Fitting a minibinder to a GNAT family acetyltransferase

How can a binder cover an oily patch while accommodating the charges around it? This site on a GNAT family acetyltransferase from Sporolactobacillus laevolacticus combines nonpolar side chains with arginines, lysines and a stretch of loop backbone.

Target sequence: MIRIAKTSDVKKLSDLCSQLGYEVEETDIKKRLQYILDNPDHGLFVYEDQKGLVGGWAHVFGKHLLEGIYAELGGIVVDSRHRRLGIGKSLIEHCEKWAIEKGYSELRVRSGGTREKAHLFYSQMGYENTKWQKVFNRLLK

Starting binder, 78 residues: NNEESESPEDDFMLVLLEEMAEEFIEEVKEEMKNGDGDYELLIEYAEEYIEVLAEDDDASEEIFIALLKLLEELKRNQ

Here is the predicted structure of the unmutated complex.
């Protein structure tokens, strides 16, 4: 049911992104997936149902900063039509296992400040809200 | 678009949260049978679920009612 993503998943992942309103081209997803799969400090997992459809994915990676090292949940997406299968919980638990196996002692997730459902979900999964941060962005030429 | 109501993640987070709520309800019922729950904490969690789900028109009425009944039982046995 949960497995490591493969380069052949590009179309399935693209379709899921489109269903969720993300406009990402298949060629961009292919490049990003290739980079992730080629990097041993990144994990990308998919939920595949009994029909072979991808119902969700999660991305976890090691963050190596001068001030600290931890694993970070880079993203999670679940097809809302795959109800009552525990996909989100299962994907996060798989990322936690990956992080433990890689030697990380914590897994961090970042969630937008107005995302109350997500905040409750993570707190009920045992994640502690330790920070509030503003994000500043600049487009580079 | 208003940042509070728009994220694509909100479409599936309701499903995930309701799955967590169902598991929470079953776990609390089991703890109450064993007689050793931290009822103050369990009440707080039940209230959080109810508050967040009440704001979503698509939330399951069955889960919401089950949470209200659970909260009432927790307060009665506190």
């Amino acid at each position: 049911m949960i497995r490591i993503a493969k380069t052949s998943d590009v179309k399935k992942l693209s379709d899921l992104c489109s269903q969720l309103g993300y406009e990402v081209e298949e060629t961009d997803i292919k490049k990003r997936l290739q980079y992730i799969l080629d990097n041993p400090d990144h994990g990308l997992f998919v939920y595949e149902d009994q029909k072979g459809l991808v119902g969700g994915w999660a991305h976890v990676f090691g963050k190596h900063l001068l001030e600290g090292i931890y694993a970070e949940l880079g993203g999670i997406v679940v097809d809302s039509r795959h109800r009552r299968l525990g996909i989100g919980k299962s994907l996060i638990e798989h990322c936690e296992k990956w992080a433990i196996e890689k030697g990380y002692s914590e897994l961090r997730v970042r969630s937008g400040g107005t995302r109350e459902k997500a905040h409750l979900f993570y707190s009920q999964m045992g994640y502690e809200n330790t920070k509030w941060q503003k994000v500043f962005n600049r487009l580079l030429k | 678009n208003n940042e509070e109501s728009e994220s694509p993640e909100d479409d599936f987070m309701l499903v995930l949260l309701e799955e967590m709520a169902e598991e929470f309800i079953e776990e609390v019922k089991e703890e109450m049978k064993n007689g050793d729950g931290d009822y103050e904490l369990l009440i707080e969690y039940a209230e959080e679920y109810i508050e967040v789900l009440a704001e979503d028109d698509d939330a399951s009425e069955e889960i919401f009612i089950a949470l209200l009944k659970l909260l009432e039982e927790l307060k009665r046995n506190q």

The binder's first helix lays Phe12, Met13, Leu16, Leu17 and Met20 across a patch that includes target Val78 and Phe121. Its second helix meets target Leu120 and Gln124. All structures and outcomes here come from computation rather than measurement. Each mutant is made from, and compared with, the best binder so far, called the template.

Problem: Does leucine in place of Met20 leave binding unchanged?

Solution: No, predicted binding goes up, and this becomes the template. Leucine keeps methionine's contacts with target Phe121 and Met125 but loses Gln124. Its less flexible side chain may be easier to settle against this patch.

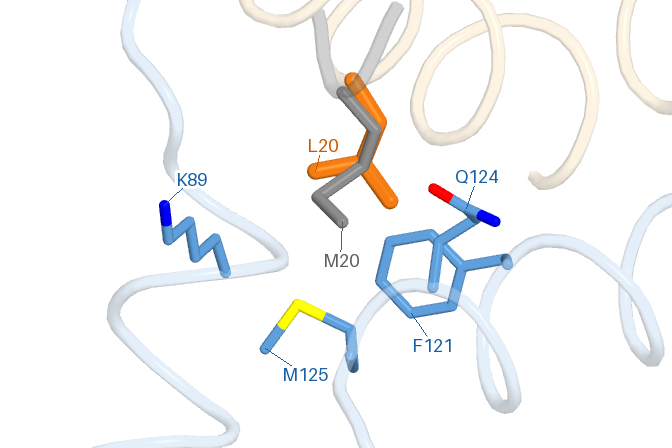
Leucine (orange, new) in place of Met20 (gray, old), with target Phe121, Gln124 and Met125 (blue). Here and below, any dashes link polar atoms that lie close in one sampled model; a bond that most other predictions lack is treated as absent in the text.

Problem: Can the mutant with proline in place of Glu19 out-bind the template?

Solution: No, it is predicted to fall short. This first-helix glutamate hydrogen-bonds to the backbone of target Arg84. Proline touches target Arg84 and Gly86 but loses that bond, and may also strain the helix.

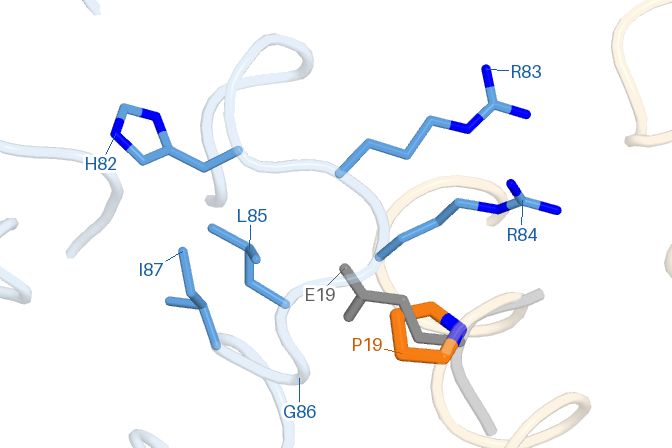
Proline in place of Glu19, with target Arg84 and Gly86.

Problem: Say whether lysine in place of Glu55 raises binding.

Solution: It does in the prediction, and the lysine is kept. The second-helix glutamate sits near target Glu116, so reversing its charge turns a likely repulsion into a salt bridge.

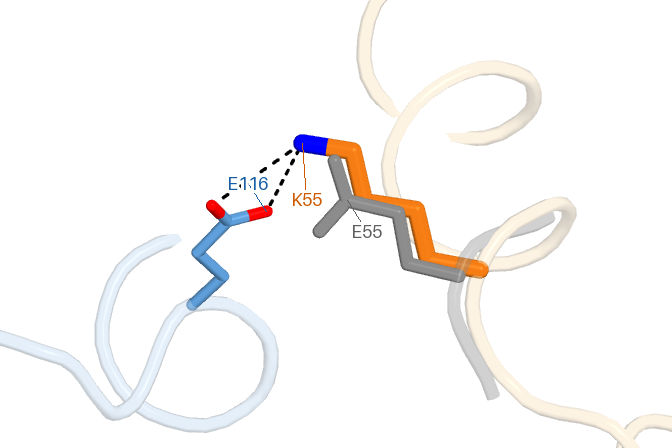
Lysine in place of Glu55, with target Glu116.

Problem: Would you keep or drop the mutant with arginine in place of Ser7 and glutamine in place of Glu19?

Solution: Drop it; predicted binding suffers greatly. Either residue at loop position 7 only grazes target Arg115. Glutamine trades backbone hydrogen bonds to target Arg84 and Leu85 for one to His82. That target loop may prefer an acid, though either mutation could be responsible.

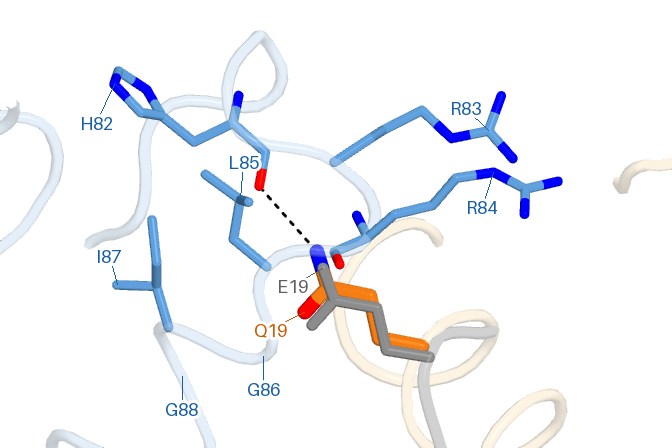
Glutamine in place of Glu19, with target His82, Arg84 and Leu85.

Problem: Could you say whether, with phenylalanine in place of Glu48, the binder attaches better than before?

Solution: No, it is expected to attach less well. Both side chains reach target Leu120 from the second helix, but binder Tyr45 loses contact with target Gln124. Perhaps the new ring disturbs its neighbor.

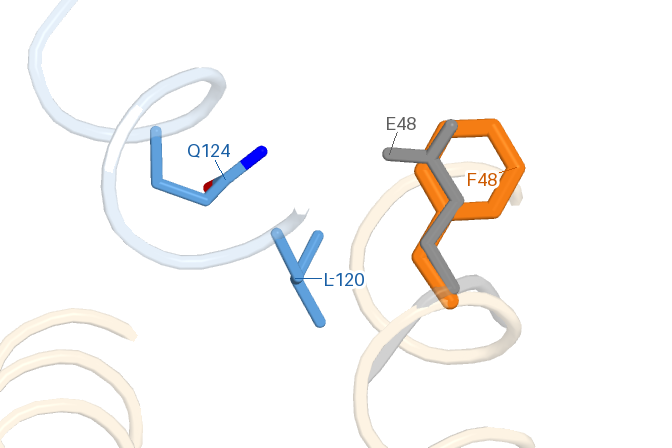
Phenylalanine in place of Glu48, with target Leu120 and Gln124.

Problem: Judge the mutant with valine in place of Leu16 and lysine in place of Glu48: does binding drop?

Solution: Yes, computed binding drops sharply. Position 16 still meets target Val78, Gly88 and Phe121, and position 48 still meets target Leu120, so these contacts leave the fall unexplained.

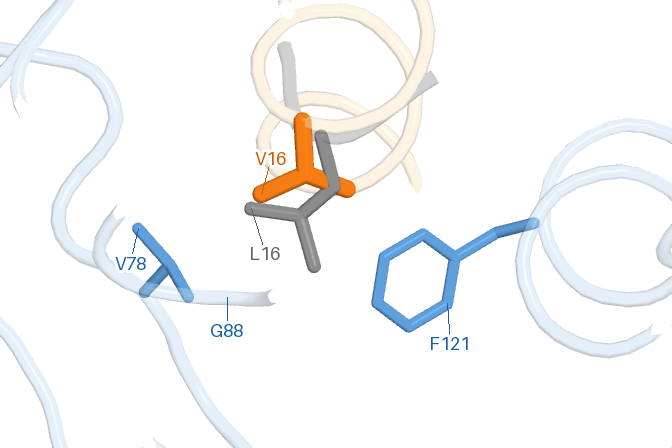
Valine in place of Leu16, with target Val78, Gly88 and Phe121.

Problem: Do aspartate in place of Glu19 and arginine in place of Tyr45 leave binding unchanged?

Solution: No, modelled binding goes up, and both join the template. The shorter acid bonds to the backbone of target Arg84 and Gly86 instead of Arg84 and Leu85. On the second helix, arginine keeps tyrosine's contact with target Gln124 and adds a hydrogen bond. Either could supply the gain.

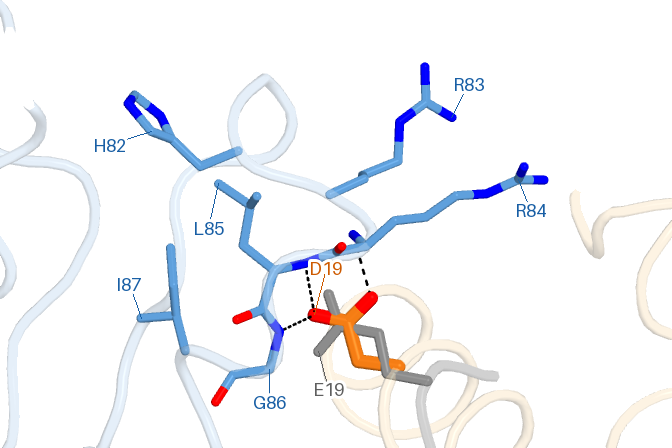
Aspartate in place of Glu19, with target Arg84, Leu85 and Gly86.

Problem: Can the mutant with leucine in place of Arg45 and tryptophan in place of Asp56 out-bind the template?

Solution: No, it falls far short in the prediction, with no reliable placement on the target. Nonpolar replacements sacrifice Arg45's hydrogen bond to target Gln124 and loop residue Asp56's salt bridge to target Lys117, plausibly a costly combination.

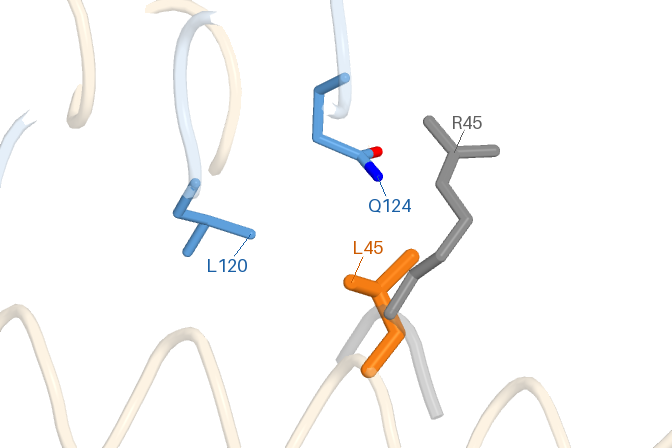
Leucine in place of Arg45, with target Leu120 and Gln124.

Problem: Say whether alanine in place of Glu22, together with phenylalanine in place of Tyr49, raises binding.

Solution: It doesn't; it lowers predicted binding. The first helix loses a salt bridge to target Arg84. On the second, phenylalanine gives up the hydrogen bond to target Gln124 and contact with Leu120. Any of these losses may matter.

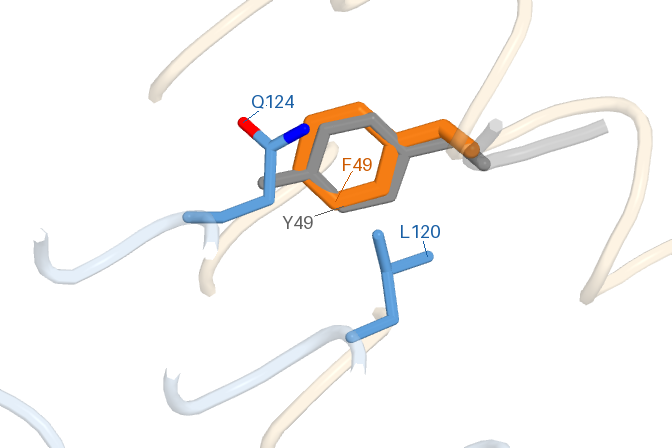
Phenylalanine in place of Tyr49, with target Leu120 and Gln124.

Problem: Would you keep or drop the mutant with tyrosines in place of binder Leu20 and Arg45?

Solution: Drop it; expected binding suffers badly, and no convincing complex forms. Earlier templates tolerate Tyr45, so suspicion falls on position 20, where a ring may not fit leucine's space against target Phe121 and Met125.

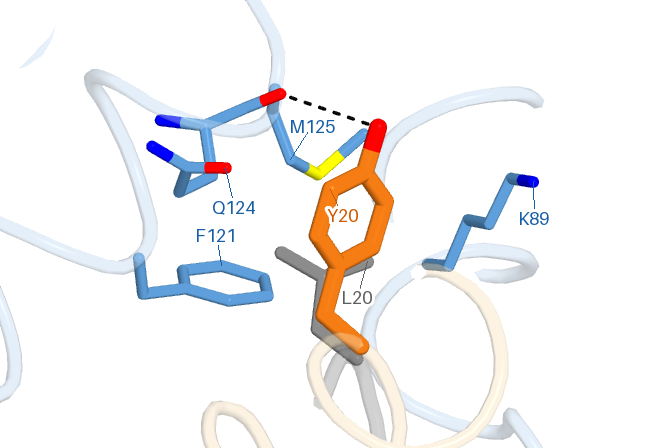
Tyrosine in place of binder Leu20, with target Phe121 and Met125.

Problem: With methionine in place of Phe12 and isoleucine in place of Glu23, does the binder attach better than before?

Solution: Yes, it is predicted to attach better, and both carry forward. Methionine retains contact with target Leu20 and adds Val77. Isoleucine, also on the first helix, loses a salt bridge but still rests against target Lys89, perhaps suiting its hydrocarbon stem. Neither mutation is tested alone.

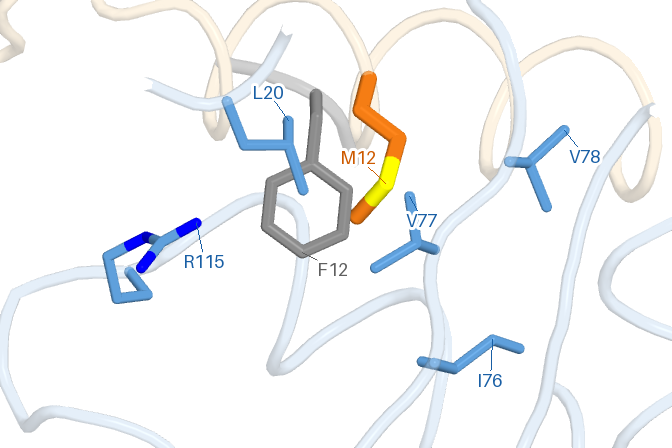
Methionine in place of Phe12, with target Leu20 and Val77.

Problem: Judge tyrosine in place of Lys55: does binding drop?

Solution: Yes, modelled binding drops. The salt bridge to target Glu116 disappears and tyrosine finds no lasting partner, supporting the case for positive charge here.

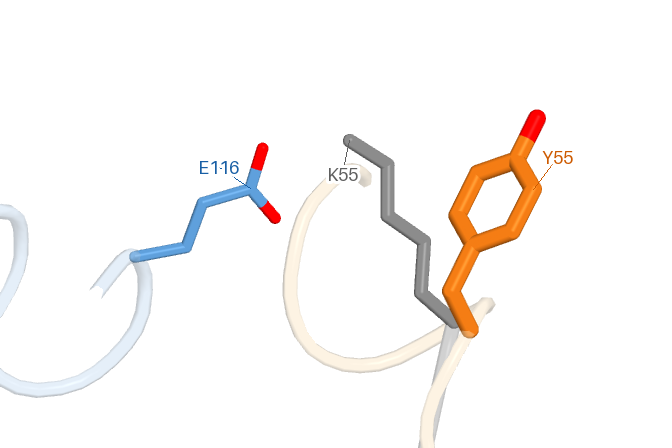
Tyrosine in place of Lys55, with target Glu116.

Problem: Does phenylalanine in place of Met13 leave binding unchanged?

Solution: No, predicted binding goes down steeply. The ring keeps contact with target Lys117, Ala118 and Phe121 and adds Ile76 and Tyr122. However, the binder shifts, losing hydrogen bonds to target Tyr22 and Gly86. Extra bulk seems to gain local contacts at the expense of overall fit.

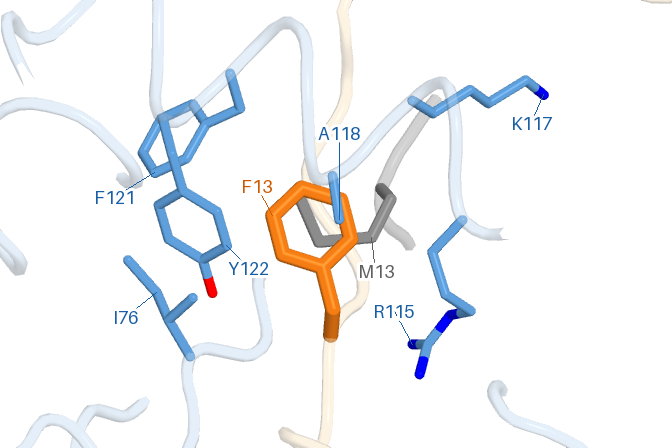
Phenylalanine in place of Met13, with the old binder overlaid on the new pose beside target Ile76, Phe121 and Tyr122.

Problem: Can the mutant with leucine in place of Ile23 and phenylalanine in place of Tyr49 out-bind the template?

Solution: No, computed binding falls short. Leucine preserves contact with target Lys89, while phenylalanine again loses target Leu120 and the hydrogen bond to Gln124. The repetition suggests, without proving, that tyrosine's hydroxyl matters.

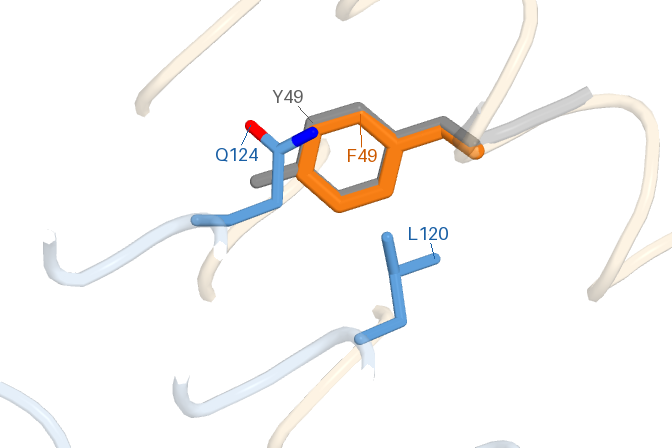
Phenylalanine in place of Tyr49, with target Leu120 and Gln124.

Problem: Say whether aspartate in place of Glu4 raises binding.

Solution: It doesn't; predicted binding is about flat, so Glu4 stays. This loop glutamate has no steady partner and aspartate merely brushes target Arg115, so probably little is at stake.

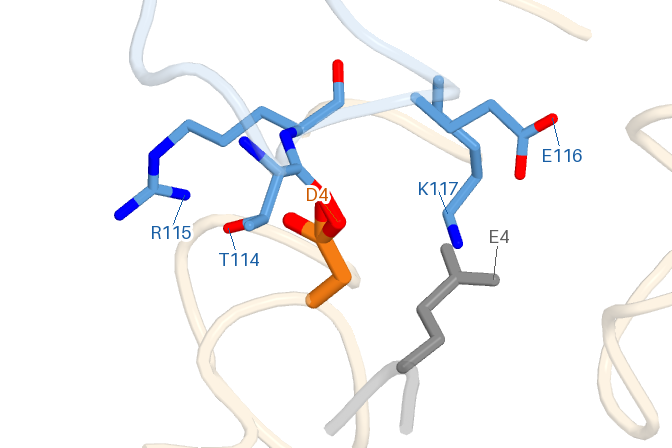
Aspartate in place of Glu4, with target Thr114 and Arg115.

Problem: Would you keep or drop the mutant with aspartate in place of Glu18 and glutamate in place of Asp19?

Solution: Drop it; modelled binding suffers severely, and the binder's placement becomes uncertain. Glu18 pairs with target Arg83, while Asp19 grips the adjacent backbone. Charge is conserved, so reach may matter, although Glu19 is tolerated in earlier templates.

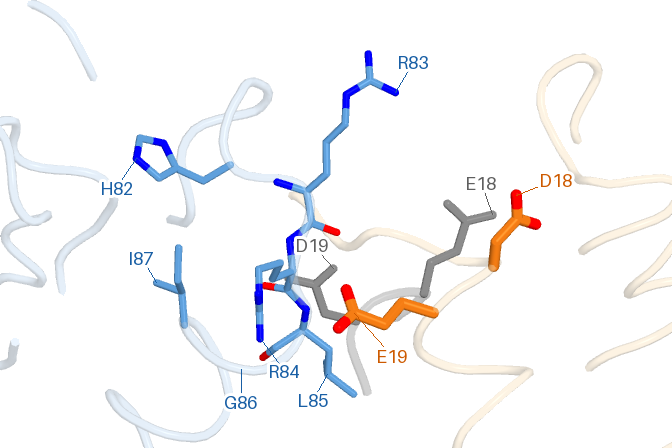
Aspartate in place of Glu18 and glutamate in place of Asp19, with target Arg83, Arg84 and Gly86.

Problem: Could you say whether, with lysine in place of Leu16, the binder attaches better?

Solution: No, it is expected to attach far less well, and no dependable arrangement emerges. Leucine nestles against target Val78 and Phe121, where burying a charge is probably expensive.

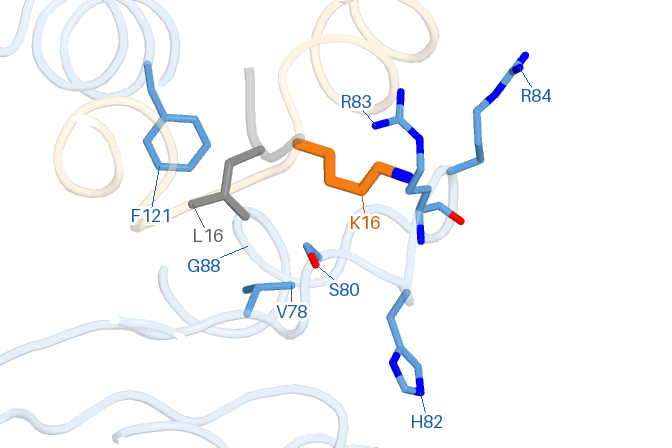
Lysine in place of Leu16, overlaid on the template's pose beside target Val78 and Phe121.

Problem: Judge tryptophan in place of Tyr49: does binding drop?

Solution: Yes, predicted binding drops markedly. Like tyrosine, tryptophan touches target Leu120 and hydrogen-bonds to Gln124, so the contacts do not explain the loss.

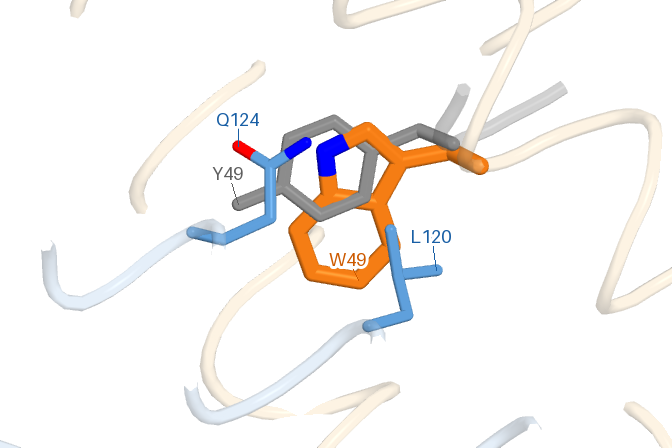
Tryptophan in place of Tyr49, with target Leu120 and Gln124.

Problem: Do aspartate in place of Ser7 and methionine in place of Leu16 leave binding unchanged?

Solution: No, computed binding goes up, and both are kept. Where serine has no stable partner, aspartate forms a salt bridge with target Arg115. Methionine retains target Val78 and Phe121 and also reaches Ile76. Charge pairing, longer reach or both may help.

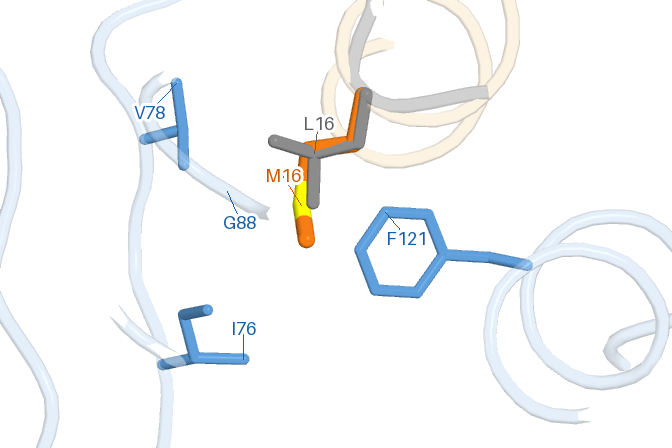
Methionine in place of Leu16, with target Ile76, Val78 and Phe121.

This last mutant is the best overall, with a confidently modelled interface and far better predicted binding than the starting design.

Final sequence: NNEESEDPEDDMMLVMLEDLAEIFIEEVKEEMKNGDGDYELLIERAEEYIEVLAKDDDASEEIFIALLKLLEELKRNQ

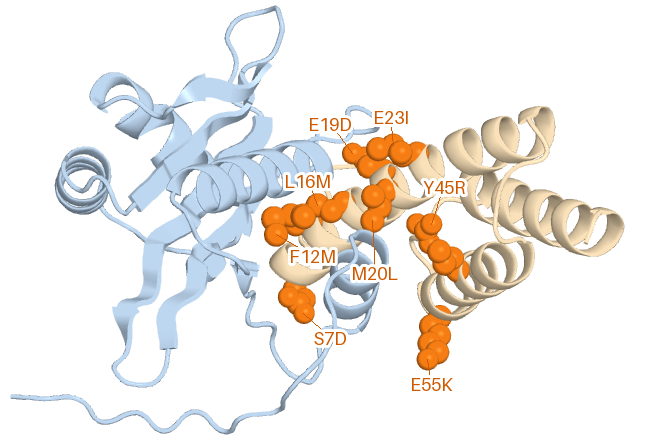
The final complex, with the target pale blue, the binder pale orange and side chains that differ from the start as orange spheres.

The predictions favor a first helix with a nonpolar, nonaromatic face: methionines at 12, 13 and 16 and leucines at 17 and 20, covering the patch around target Val78 and Phe121. Beside it, they favor an acid at 19, aspartate in the best design, to hydrogen-bond with the target's loop backbone. On the second helix, Arg45 and Tyr49 supply hydrogen bonds to target Gln124.

Around the rim, the favored charges complement their neighbors: acids at binder positions 7, 18, 22 and 56 face target Arg115, Arg83, Arg84 and Lys117, respectively, and lysine at 55 faces target Glu116. Several of these preferences rest on paired mutations. The predictions argue against lysine at 16, proline at 19, aromatic rings at 13, 48 and probably 20, and exchanging Tyr49 for another aromatic residue.